Designing a minibinder against cyclic pyranopterin monophosphate synthase

Our target is cyclic pyranopterin monophosphate synthase from the Terrabacteria group, an enzyme of molybdenum cofactor biosynthesis. The site centers on a helix that mixes hydrophobic and charged side chains, flanked by loops and a strand.

Here is the target sequence: MIPKPGAGELSHLDPQGRVSMVDVGDRPISDREATASGFVRVSDRARAAIAAGTLSKGDVLEVCRVAGIMAAKRTPELIPLCHPISISHVSVEADLDPELALVKLRATVRCRDATGVEMEALTAVAVAGLTVIDMIKSVDPWAEIGGIGMESKSGGRSGTLRRPDRSSAQDG

We start from a three-helix minibinder of 65 residues: DKELREKIRKLLRSFVKFLEDFNKYSPEERKKKLKKFKKEIEKNYAGHPDLYEMLKKAIKELKKQ

Structure prediction before any mutation:
Amino acid sequence: MIPKPGAGELSHLDPQGRVSMVDVGDRPISDREATASGFVRVSDRARAAIAAGTLSKGDVLEVCRVAGIMAAKRTPELIPLCHPISISHVSVEADLDPELALVKLRATVRCRDATGVEMEALTAVAVAGLTVIDMIKSVDPWAEIGGIGMESKSGGRSGTLRRPDRSSAQDG
Amino acid sequence: DKELREKIRKLLRSFVKFLEDFNKYSPEERKKKLKKFKKEIEKNYAGHPDLYEMLKKAIKELKKQ
Repeated sequence: MIPKPGAGELSHLDPQGRVSMVDVGDRPISDREATASGFVRVSDRARAAIAAGTLSKGDVLEVCRVAGIMAAKRTPELIPLCHPISISHVSVEADLDPELALVKLRATVRCRDATGVEMEALTAVAVAGLTVIDMIKSVDPWAEIGGIGMESKSGGRSGTLRRPDRSSAQDG
Repeated sequence: DKELREKIRKLLRSFVKFLEDFNKYSPEERKKKLKKFKKEIEKNYAGHPDLYEMLKKAIKELKKQ
């Protein structure tokens, strides 16, 4: 009788704080990708300041990209049940919406590993958003991060998965 | 100063590009590039303390790898 693969596996908490056992089936190493997105809702004043590049802490869009990329690399330090993963590529895009007072955020992470990089992508978006808030808080103390979620992932047993279209255009 | 802001923006874009593919560089290439970024930050941007500290922290973290 071959020992079960789950010997010594780590326990894991669900979002309600209840412990659940991790199923440790053998997963193949593969090329994996995840894309997450979100936004920061800002005031019209902050939008103008970002566009003009006049904020004292520097270029909001570029600094938040740095912060997001670094956060993806530090995800296991921030999300206790995430395993360390060697990221092969990470990008964070930050764009000011042309009409709405929004900074749009998107992160794509790639690795070659037995687990996906969804949490790395989500963490990148979240920290990029917090960095936007920090840099604009002198002109907009009420900015709000929203809409953080997965857009797509690939390379797992389920192949490529994409988020279904949201039914509402008012999300932004 | 508009000229300084543009120089900072270009530095940040270059740093972002380096970060995106960091693990594709050899350890020796990473070390050389990090020294170059640190020197440029110190030469040109010490008057921007928040940016300077952020980049220093990022460089310090990257050196652990």

Every structure and every verdict on binding here comes from computation, with nothing measured. Mutations are always in the binder, and each trial is made from, and compared with, the running best, which at first is the starting design.

Trial 1 combines L12M, R13H and E20L in the first helix. L12 and R13 rest against target E62, with R13 forming a salt bridge. E20 pairs with target R65 and meets the target strand at H89, V90 and S91. Predicted affinity decreases sharply. The model cannot place this variant reliably, so we have no new contacts to inspect, though removing both salt bridges is a plausible cause.

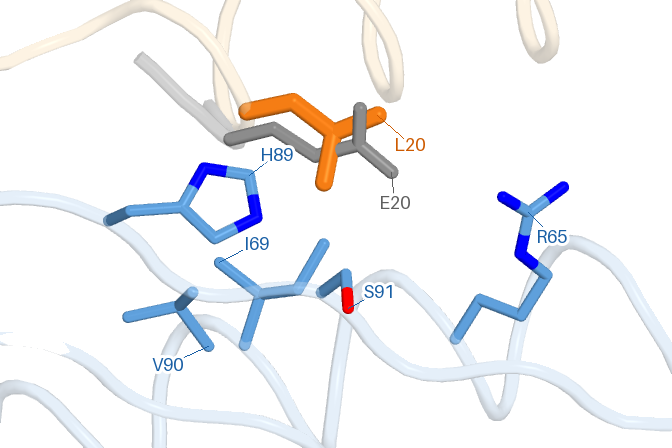
E20L beside target R65, H89 and V90, with the old side chain gray, the new one orange and target residues blue. These views use one predicted model apiece and draw its polar contacts as dashes; the discussion ignores those that don't recur across predictions.

Trial 2 puts tyrosines along that helix: R13Y, D21Y and K24Y. R13 pairs with target E62, D21 hydrogen-bonds to target H89, and K24 grazes target S88 and H89. By the model, this design is less likely to bind. Y21 and Y24 lie against target H89 and S88 respectively, but Y13 hardly reaches target E62. Aromatic packing apparently fails to repay the lost polar bonds.

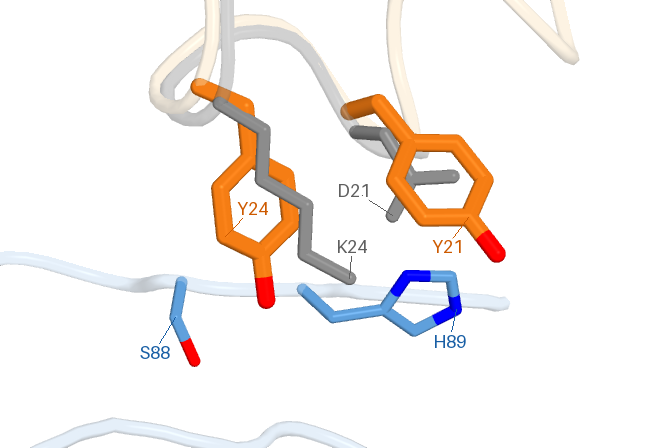
K24Y and D21Y with target S88 and H89.

In trial 3 we have R9L, V16A and F22L, again in the first helix. R9 forms a salt bridge with target D59, V16 leans on target R65, and F22 brushes target K73. The set is predicted to be very harmful. L9 touches target D59 and E62 with no charge to offer, A16 makes only glancing contact, and binder E20 loses its backbone hydrogen bonds to the strand. Lost charge pairing and thinner packing may both contribute.

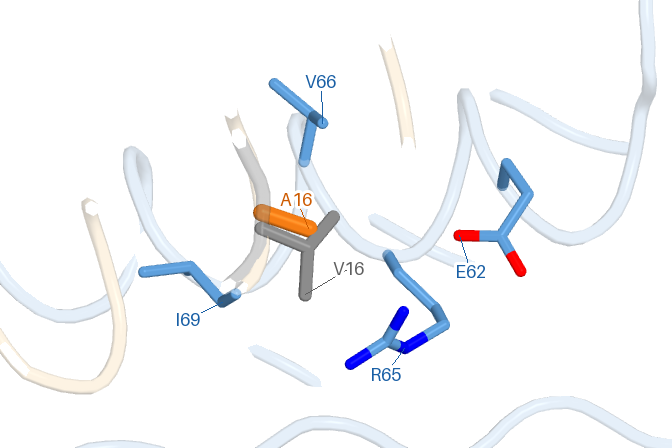
V16A among target E62, R65, V66 and I69.

Trial 4 brings R5L, R13Y and D21N. R5, early in the first helix, hydrogen-bonds to the backbone of target G53, while R13 and D21 engage target E62 and H89. There is a large decrease in predicted affinity. L5 and N21 find no lasting partner, and Y13 only skims target E62. The helix seems to lose polar anchors along its length, though we cannot apportion the blame.

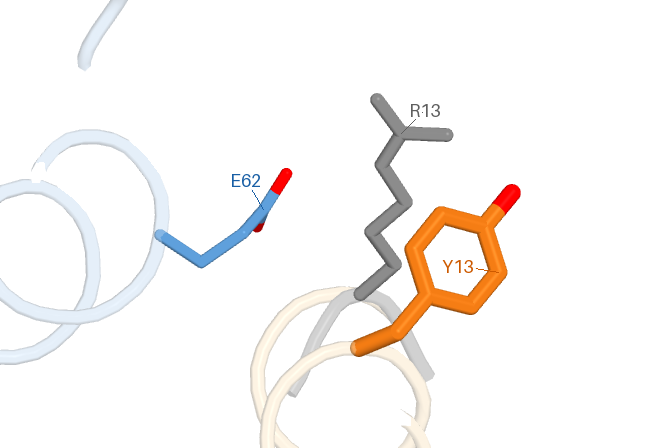
R13Y next to target E62.

Trial 5 joins R5L with L19S and L62P. R5 bonds to target G53, L19 covers target V66, I69 and M70, and L62, in the third helix, meets target M70 and K73. The model finds binding far less likely and gives no dependable arrangement of the complex. Serine probably gives up hydrophobic packing, and proline may distort the end of its helix.

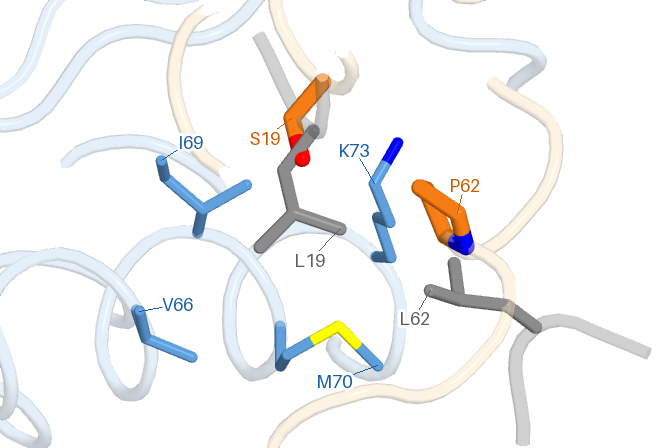
L19S and L62P, laid onto the earlier design's pose, with target V66, I69, M70 and K73.

Trial 6 is a single mutation, D50E, where the third helix meets target K57. It is predicted to be harmless, without a gain, so we keep the starting design. E50 touches the same lysine, suggesting that a longer acid adds little.

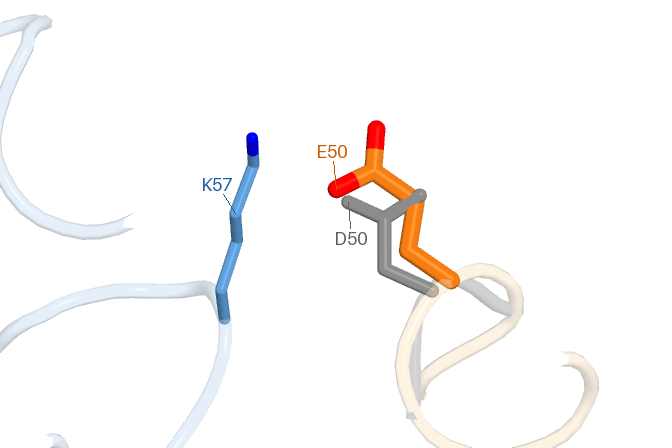
D50E beside target K57.

Trial 7 takes E20L alone, replacing the glutamate that links target R65 and the strand. Predicted affinity decreases steeply. L20 retains only packing against target S91; the salt bridge and backbone hydrogen bonds go, as does the bond from binder D21 to target H89. Here we can assign the loss to one position, where glutamate likely both matches the arginine's charge and holds the helix against the strand.

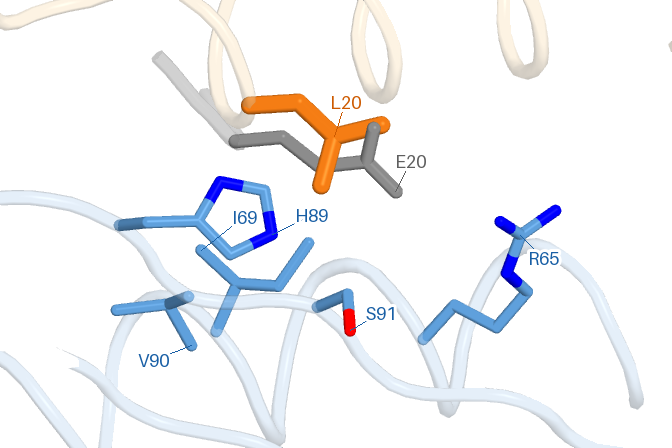
E20L with target R65, H89, V90 and S91.

Trial 8 makes R9N, L19N and N23Y in the first helix. R9 pairs with target D59, L19 covers the hydrophobic patch, and N23 hydrogen-bonds to the backbone of target I87. This variant is much less likely to bind, by the model. N9 touches target D59 without a salt bridge, and Y23 contacts target K73 and I87 without the backbone bond. N19 hydrogen-bonds to target K73 but leaves target V66 and M70. The new polar contacts seem a poor exchange for what is lost.

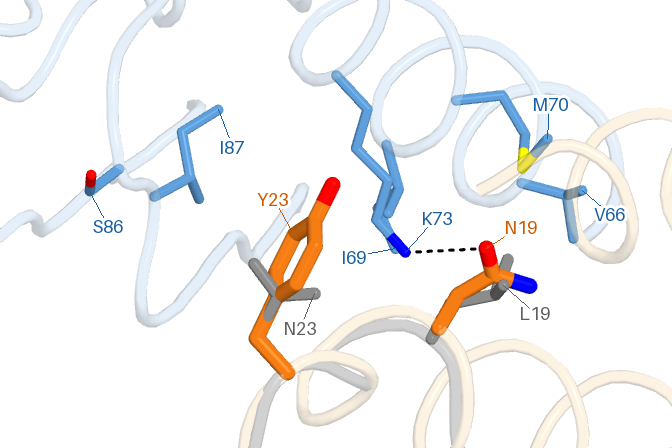
L19N and N23Y with target V66, I69, M70, K73 and I87.

For trial 9, the mutations are R13F, F15W and E61K. R13 pairs with target E62, F15 rests on target V66, and E61, in the third helix, lies against target M70 and R74, near target E77. Together they are predicted to be severely harmful, and no trustworthy binding geometry emerges. The missing salt bridge, crowding by tryptophan and repulsion between lysine and target R74 are all candidates.

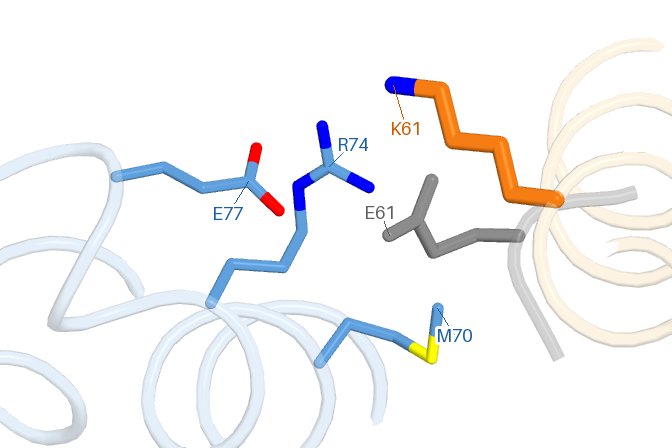
E61K near target M70, R74 and E77.

Trial 10, H48A, trims a loop histidine that just reaches target S56. Predicted affinity is essentially unchanged, and the mutation is not kept. A48 has no persistent contact, so that light touch was probably dispensable.

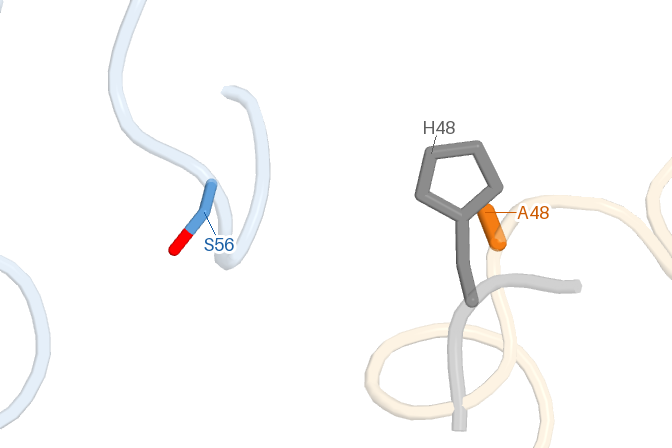
H48A near target S56.

Trial 11 is V16I, adding a carbon to the first-helix valine that leans on target R65. Predicted affinity increases, and this becomes the running best. I16 reaches target V66 as well as R65. Binder L19 also gains a backbone hydrogen bond to target K73, while binder E20 loses one to target H89. The larger side chain likely fills the space against the target helix more fully.

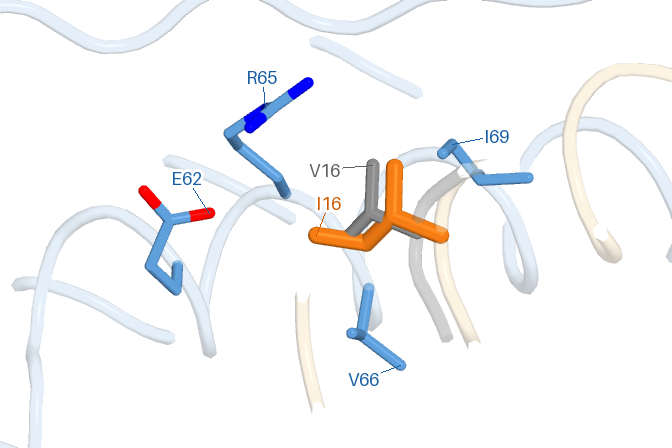
V16I among target E62, R65, V66 and I69.

Trial 12 repeats D50E, at the aspartate touching target K57, now with I16 present. The model rates binding about as likely as before, so D50 stays. E50 keeps the lysine contact and binder I16 picks up target E62, but the two acids again look interchangeable.

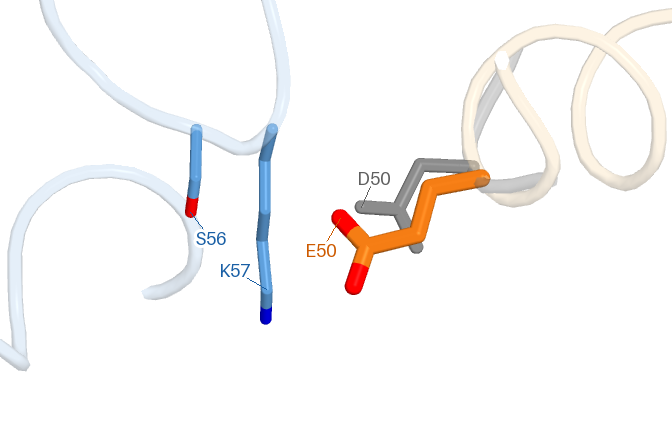
D50E with target S56 and K57.

Trial 13, Q65Y, changes the binder's terminal residue, which lightly touches target K73. The prediction is neutral, and the running best stands. Y65 only skirts target K73, R74 and E77, perhaps too loosely to matter. Elsewhere, binder I16 gains packing while binder M54 and A58 lose some.

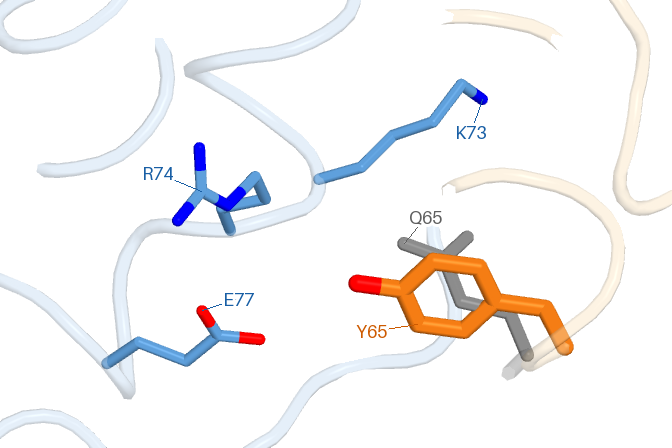
Q65Y near target K73, R74 and E77.

Trial 14 changes each helix, with K24Q, K35D and D50Y. In the running best, K24 sits against target S88, K35 has no stable target contact, and D50 meets target K57. The combination is predicted to be helpful, and all three join I16 in the new running best. Q24 adds a hydrogen bond to the backbone of target S88, D35 stays off the interface, and Y50 lies against target K57. Binder I16 also reaches target E62. The new bond and a ring against the lysine's carbon chain could each help, but this trial cannot separate the mutations.

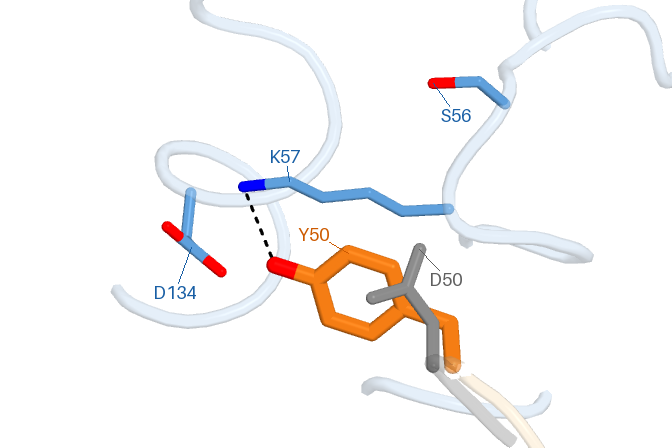
D50Y with target S56, K57 and D134.

Trial 15 is Y50E, exchanging the tyrosine on target K57 for an acid. Predicted affinity decreases, although E50 still contacts the lysine. Since glutamate and aspartate behaved alike earlier, this suggests that tyrosine supplied at least part of the preceding gain, perhaps through its broader surface.

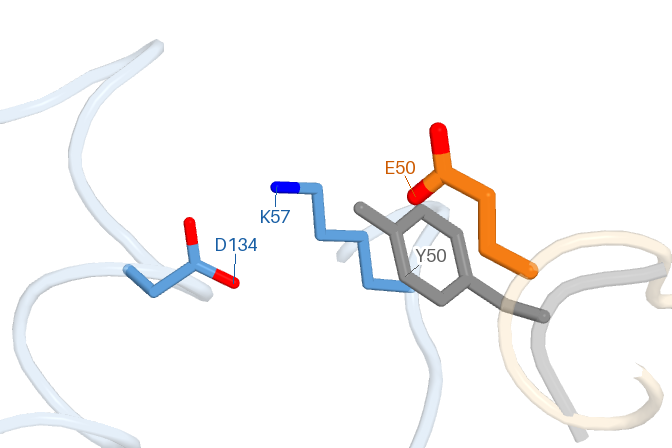
Y50E with target K57 and D134.

Trial 16, Y50Q, replaces the same tyrosine on target K57 with a neutral amide. By the model, binding becomes less likely. Q50 also touches the lysine, so the common problem appears to be losing the ring, whether or not the replacement is charged.

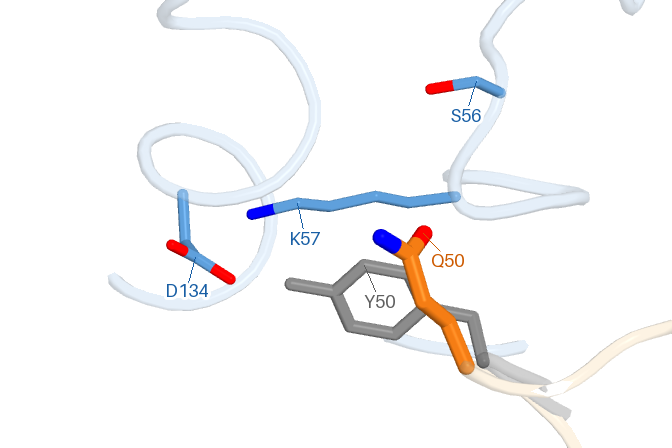
Y50Q with target S56, K57 and D134.

Trial 17 combines K2E, M54F and K57S. The binder's K2 and K57 make no regular target contact, while M54, in the third helix, sits on target V63 and V66. These mutations are predicted to be harmful. F54 keeps both contacts and adds target A67, yet binder R9 loses its salt bridge to target D59. The rigid ring may shift the binder, or the altered surface charge may matter.

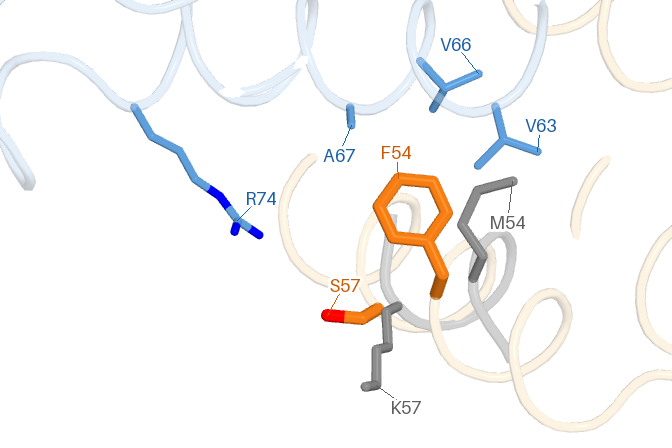
Binder M54F and K57S with target V63, V66, A67 and R74.

Trial 18 is N44I, at a second-helix position with no sustained target contact. We see a decrease in predicted affinity. I44 stays clear of the target too, so the contacts do not explain this result.

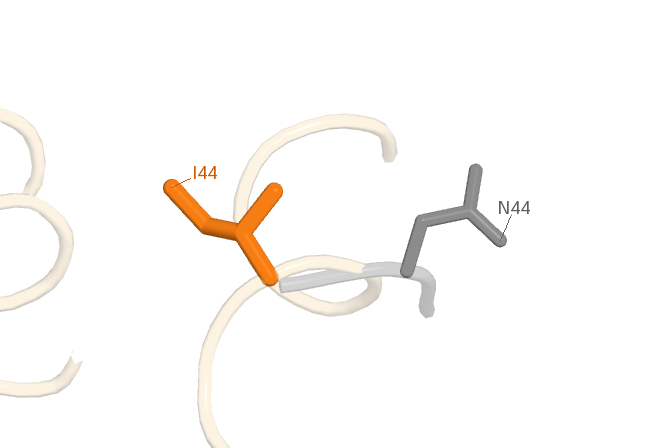
N44I, with the old binder laid onto the new pose and no target residue close enough to draw.

Trial 19 makes L4F, Y50E and K63R. Only Y50 has a consistent partner, target K57; L4 and K63 lie near the binder's ends. The model judges this design less likely to bind. E50 keeps the lysine contact, while F4 and R63 remain unengaged. Losing tyrosine could suffice as an explanation, given trial 15.

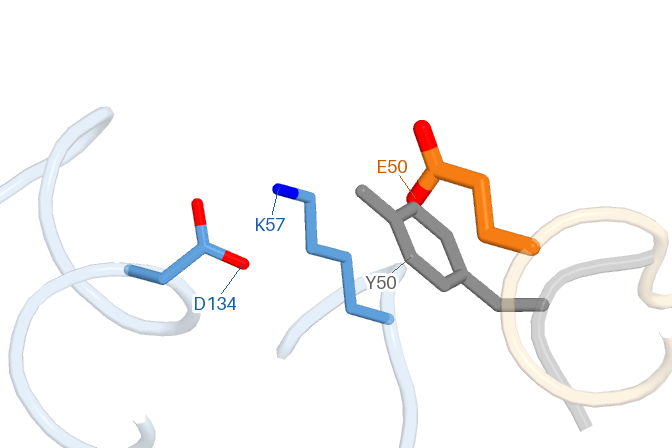
Y50E beside target K57 and D134.

The overall best is therefore the design from trial 14, carrying V16I, K24Q, K35D and D50Y. By the model, it is far more likely to bind than the start, and its interface is predicted with confidence.

Its sequence is: DKELREKIRKLLRSFIKFLEDFNQYSPEERKKKLDKFKKEIEKNYAGHPYLYEMLKKAIKELKKQ

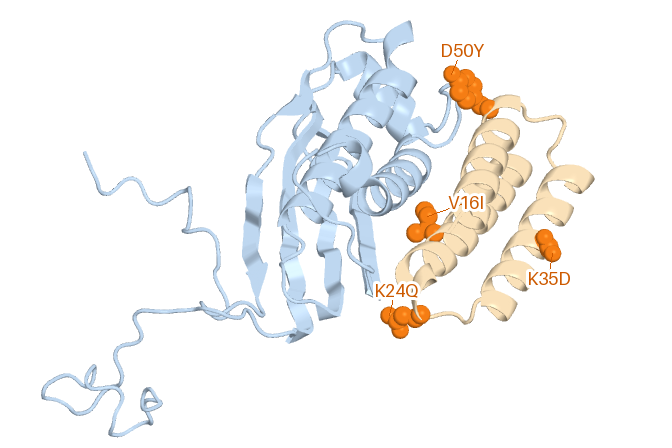
The final complex, with the target pale blue, the binder pale orange and the side chains changed by V16I, K24Q, K35D and D50Y as orange spheres.

So what does this target want from a binder? At the center, the predictions favor hydrophobic coverage of target V63, V66, I69 and M70, supplied by binder F15, I16, L19, M54, A58 and L62. Isoleucine is preferred to valine at binder position 16. At position 50, facing target K57, tyrosine is preferred to glutamate or glutamine.

Around that center, the predictions favor matched charges: binder R9 and R13 against target D59 and E62, binder E61 against target R74, and binder E20 against target R65. The evidence is most direct for E20, whose replacement alone is predicted to be very harmful. Polar side chains at binder positions 21, 23 and 24 complete the modelled interface, hydrogen-bonding to target H89 and the backbones of target I87 and S88.

The predictions argue against trading those charged and polar contacts for hydrophobic bulk. Shrinking binder position 16, making position 19 polar and putting proline at position 62 also look worth avoiding, although each was tried only alongside other mutations. What the predictions favor is a well-filled hydrophobic center with its surrounding salt bridges and hydrogen bonds preserved.